Scientist: The target is SKP1-like protein 5 from Arabidopsis thaliana: MSTKIMLKSSDGKSFEIDEDVARKSIAINHMVEDGCATDVIPLRNVTSKILKIVIDYCEKHVKSKEEEDLKEWDADFMKTIETTILFDVMMAANYLNIQSLLDLTCKTVSDLLQADLLSGKTPDEIRAHFNIENDLTAEEVAKIREENQWAFQ

The starting nanobody, numbered sequentially along its chain, is: EVQLLESGGGLVQPGGSLRLSCAASGFTSDLDLMSWVRQAPGKGPEWVSGILSFFDDTYYADSVKGRFTISRDNSKNTLYLQMNSLRAEDTAVYYCAKIDLLGLVVLFDYRGQGTLVTVSS

Colleague: All structures and binding effects here are model predictions, not experimental findings.

Scientist: The first trial is G50Y, in the binder's CDR2. What does the glycine touch, and how does tyrosine fare?

Colleague: The starting design cannot be placed reliably on the target, so its contacts are unknown. G50Y ranks worse, and the start remains the template, the design that changes are made on. The variant's placement is uncertain too, leaving the drop unexplained.

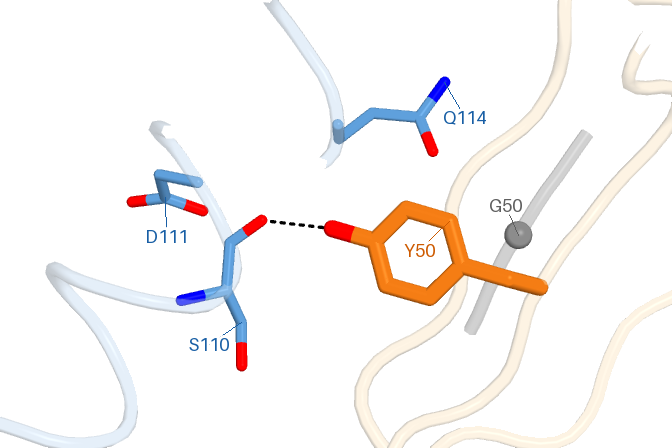
G50Y is shown near target S110, D111 and Q114, with the old side chain gray, the new one orange and target residues blue. Only one of the repeated predictions is pictured each time, with dashes for its possible hydrogen bonds; the text follows the consensus of the predictions, so the two can differ.

Scientist: What about L33Q, in CDR1?

Colleague: The leucine's partners are likewise unknown. Glutamine is predicted to weaken binding and is dropped. Again, there is no dependable structure to say why.

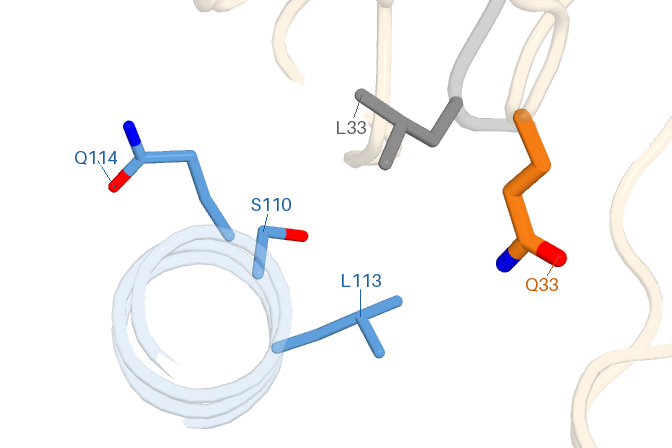
L33Q is shown with target S110, L113 and Q114.

Scientist: And L31Y/V105R, changing CDR1 and CDR3 together?

Colleague: Neither old residue has contacts that can be assigned. The pair ranks far better and becomes the template. Binder Y31 hydrogen-bonds to target Q99 and D103 and rests against L102 and C106. Binder R105 lies against target I132, forms a salt bridge with D135 and makes a backbone hydrogen bond to R127. Tyrosine plausibly suits a helical patch with both polar and nonpolar groups, and arginine an acidic loop, but this trial cannot divide the credit.

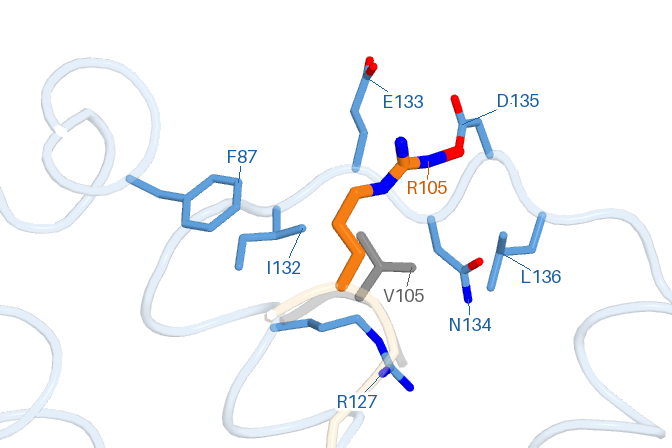
V105R is shown with target F87, R127 and the stretch from I132 to L136.

Scientist: What does F108V do in CDR3?

Colleague: F108 contacts target L117, P123, W150 and A151. With valine the design ranks about the same, so the template stands. V108 meets target N148 and F152 instead. Binder V106 gains a backbone hydrogen bond to target R127, while some packing on target W150 and K107 disappears. These shifts may offset one another.

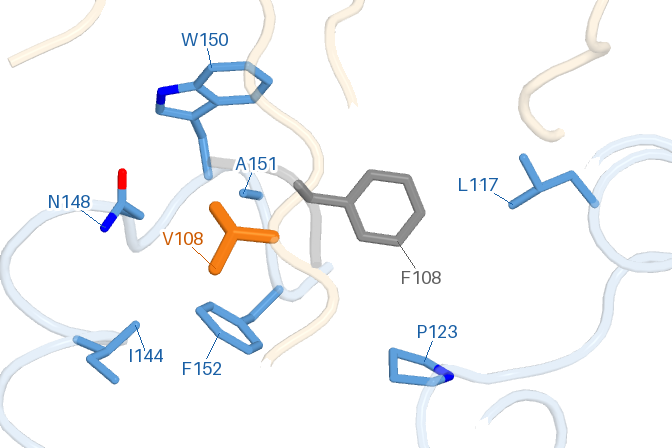
F108V is shown with target L117, P123, N148, W150, A151 and F152.

Scientist: Suppose that same ring gives way to leucine, F108L?

Colleague: Predicted binding is essentially unchanged, and F108 stays. Leucine finds no consistent partner. Elsewhere, binder F27 and D100 reach target R145, the latter through a salt bridge, while several packing contacts lapse. The ring seems dispensable here.

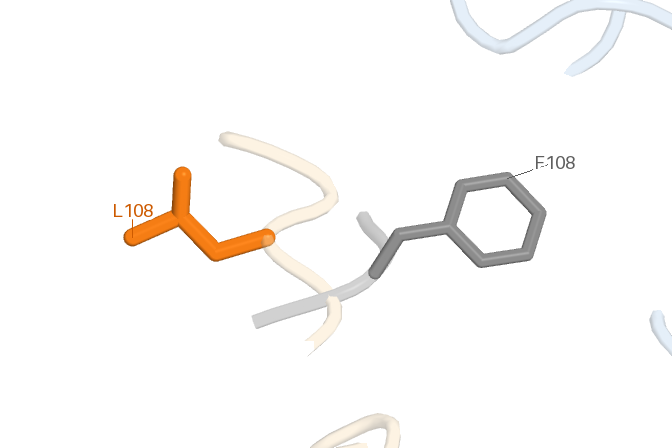
F108L is shown with the old binder overlaid on the new pose and no target residue near enough to draw.

Scientist: How about F55E/L102F, in the binder's CDR2 and CDR3?

Colleague: F55 lies against target D103 and K107, and binder L102 against target M90 and N94. The pair ranks level with the template and is not kept. E55 only grazes the old partners, whereas F102 retains its own and adds target M91 and L102. One change might mask the other, or both might be neutral.

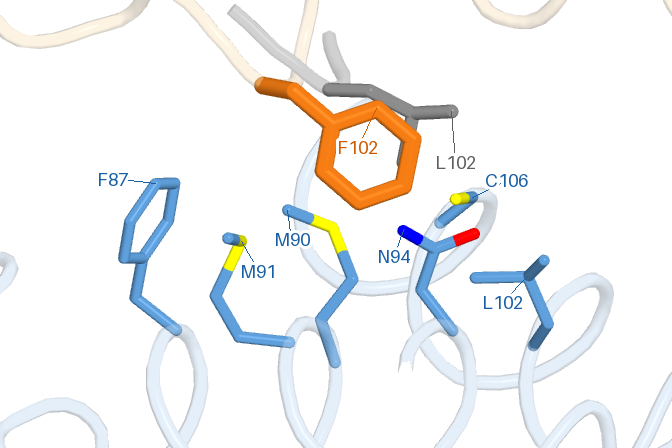
Binder L102F is shown with target M90, M91, N94 and L102.

Scientist: Back at binder position 50, what happens with G50Q?

Colleague: The glycine just brushes target Q114. Glutamine ranks worse, so G50 remains. Q50 does pack against Q114 and hydrogen-bond to it, but binder L101 loses contact with target C106 and S110. Since tyrosine also did worse here, a large side chain may disturb how the neighboring loops sit, at a cost one hydrogen bond cannot repay.

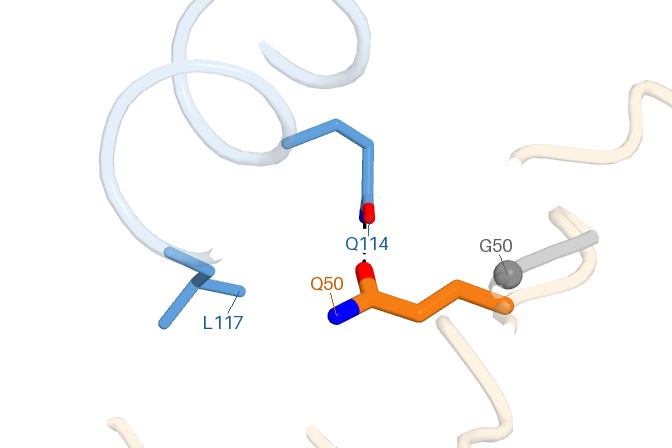
G50Q is shown with target Q114 and L117.

Scientist: What about L101S, in CDR3?

Colleague: L101 sits against target C106 and S110. Serine is predicted to weaken binding greatly and is not carried forward. The binder no longer has a reliable placement. A small polar group probably cannot replace leucine's nonpolar bulk, whether that bulk serves to cover the target helix or to shape CDR3.

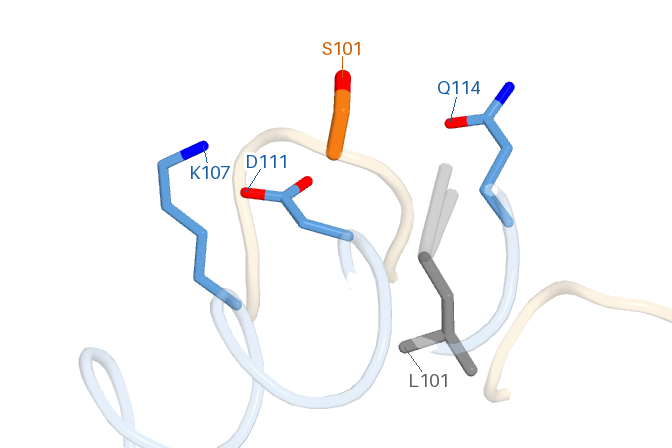
L101S is shown near target K107, D111 and Q114, with the old binder overlaid on the new pose.

Scientist: F108G removes the side chain that meets target L117, P123, W150 and A151. What follows?

Colleague: The ranking hardly moves, and the template is retained. G108 skims target N148 and F152, while binder I99 picks up target L117 and binder D109 makes a backbone hydrogen bond to N148. With valine, leucine and glycine all tolerated, the rest of the interface apparently adjusts around this position.

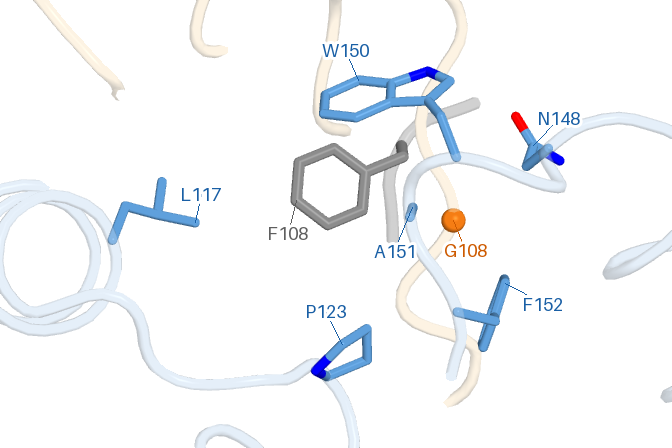
F108G is shown with target L117, P123, N148, W150, A151 and F152.

Scientist: And V106F, nearby in CDR3?

Colleague: V106 touches target I144. Phenylalanine makes no real difference to predicted binding, so valine stays. The ring meets the same I144, and its binder neighbors add contacts with target L136 and N148. Valine may already supply the packing that matters.

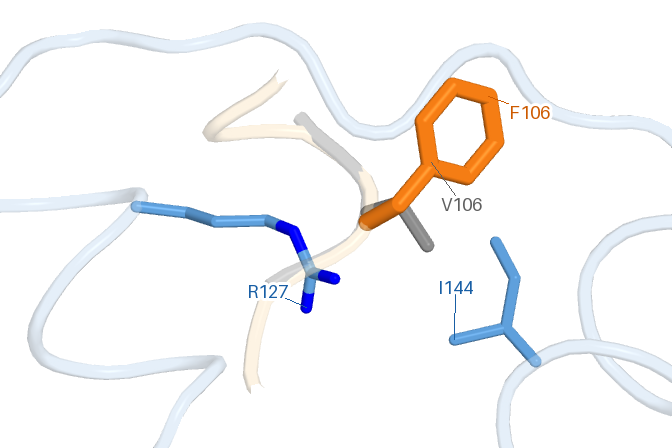
V106F is shown with target R127 and I144.

Scientist: What does F55A do?

Colleague: It removes the ring that lies against target D103 and K107. The design ranks better, and A55 joins the template. Alanine scarcely reaches K107, but binder F54 now packs against target C106 and K107, while binder L101 loses C106 and F108 loses target P123. Trimming one ring may let its neighbor settle onto the helix. Glutamate also removed this ring, without a gain, but it is larger than alanine, charged, and came with a second change.

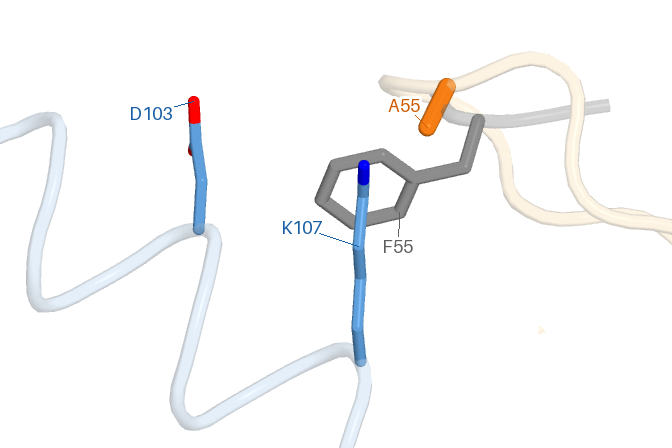
F55A is shown with target D103 and K107.

Scientist: How does R105M compare with that template?

Colleague: R105 has a salt bridge with target D135 and a backbone hydrogen bond to R127. Methionine is predicted to strengthen binding and is carried forward. It gives up the salt bridge, keeps the backbone bond, and packs against target R127, N134 and L136. A flexible nonpolar chain may fit this loop more closely, and it avoids placing a positive charge near R127.

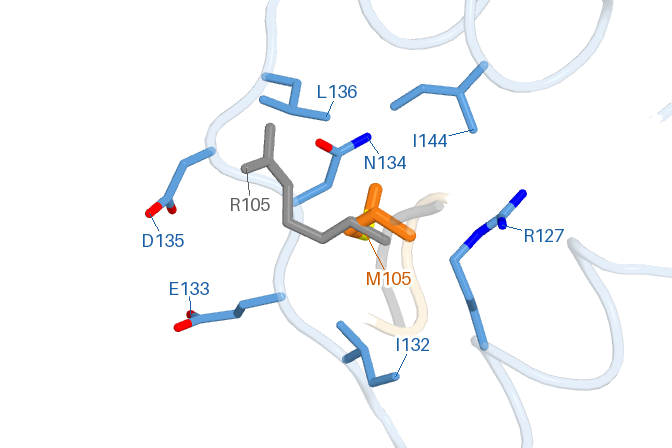
R105M is shown with target R127, I132, N134, D135 and L136.

Scientist: With M105 in place, what about V106L?

Colleague: The valine still touches target I144. Leucine ranks about equally and is not adopted. It keeps I144 and adds a backbone hydrogen bond to target N148, which seems to bring little net benefit.

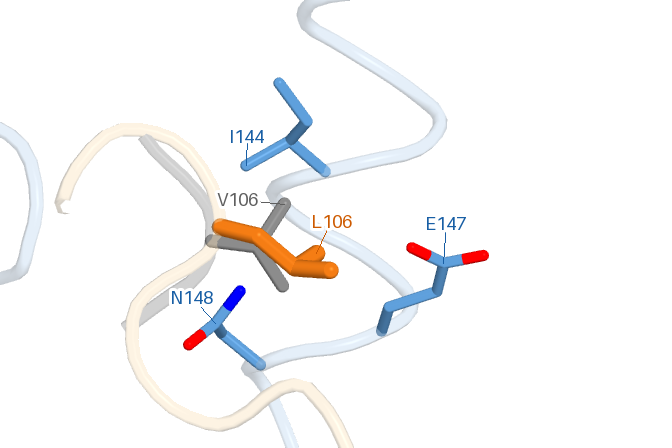
V106L is shown with target I144, E147 and N148.

Scientist: And V106F on this template, replacing the same valine beside target I144?

Colleague: Predicted binding holds steady, so V106 remains. The ring reaches target L136 as well as I144, and its backbone bonds to N148. The binder's framework gains contacts with target Q153, but Y31 loses its bond to target Q99, and F108 leaves target W150. Extra bulk here appears to redistribute contacts without improving the fit.

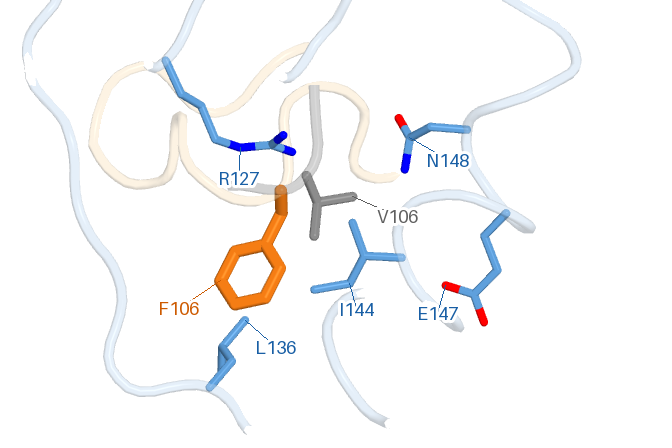
V106F is shown with target R127, L136, I144, E147 and N148.

Scientist: What happens with Y59T, in CDR2?

Colleague: Y59 hydrogen-bonds to target S110 and D111 and packs against both, as well as Q114. Threonine ranks worse, so the template keeps tyrosine. T59 touches and hydrogen-bonds to Q114 alone, while binder W47 and L52 lose their packing on target Q114 and K107, respectively. Threonine has a hydroxyl too, but is probably too short to span this stretch of helix.

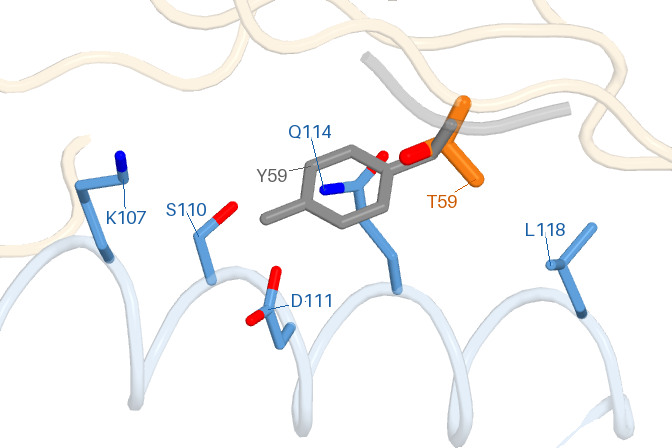
Y59T is shown with target K107, S110, D111, Q114 and L118.

Scientist: And Y31V, in CDR1?

Colleague: Y31 hydrogen-bonds to target Q99 and D103 and lies against L102, D103 and C106. Valine ranks far worse and is rejected. It retains only the C106 contact, and added packing by binder L101 and L102 does not compensate. Tyrosine's reach, ring and hydroxyl likely matter together, which also fits the poor showing of the designs with leucine here.

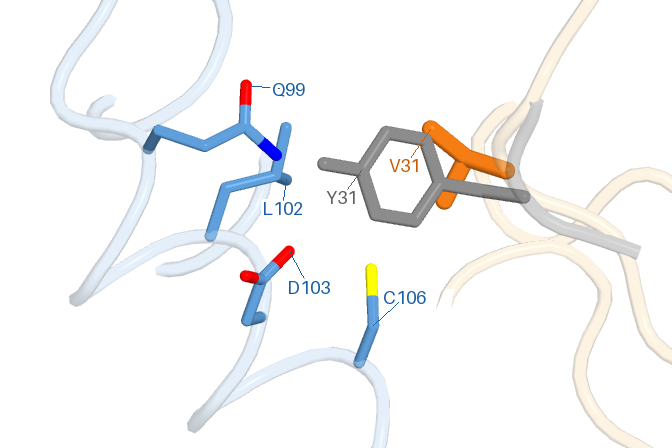
Y31V is shown with target Q99, L102, D103 and C106.

Scientist: Which design ranks best overall?

Colleague: The one carrying L31Y/F55A/V105M, which ranks far better than the start and has a confidently predicted interface: EVQLLESGGGLVQPGGSLRLSCAASGFTSDYDLMSWVRQAPGKGPEWVSGILSFADDTYYADSVKGRFTISRDNSKNTLYLQMNSLRAEDTAVYYCAKIDLLGLMVLFDYRGQGTLVTVSS

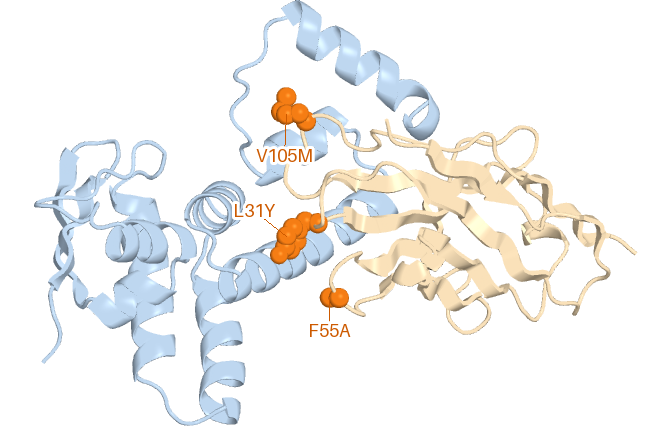
The whole final complex is shown with the target pale blue, the binder pale orange and the side chains that differ from the start as orange spheres.

Scientist: So what does this target want from a binder?

Colleague: The predictions favor broad nonpolar packing on its helices, supported by well-placed hydrogen bonds. The clearest preferences are tyrosine at binder position 31, facing target Q99 and D103, and leucine at 101, against target S110. They also favor tyrosine at 59, spanning target S110 to Q114, and methionine over arginine at 105, beside target R127 and L136.

In the modelled complex, binder L104 covers target F87, F130 and I132, and binder L107 meets target P123, I126 and F152. Framework residues V37, P45 and Y95 gather around target W150, and binder D57 pairs with target K107. No trial changes these binder residues, so their importance is inferred from contacts alone.

Small residues are favored at binder positions 50 and 55, glycine and alanine respectively, while 106 and 108 tolerate the substitutions tried without gaining from them. The predictions argue against adding bulk at 50, shortening the tyrosines at 31 and 59, or putting a small polar residue at 101.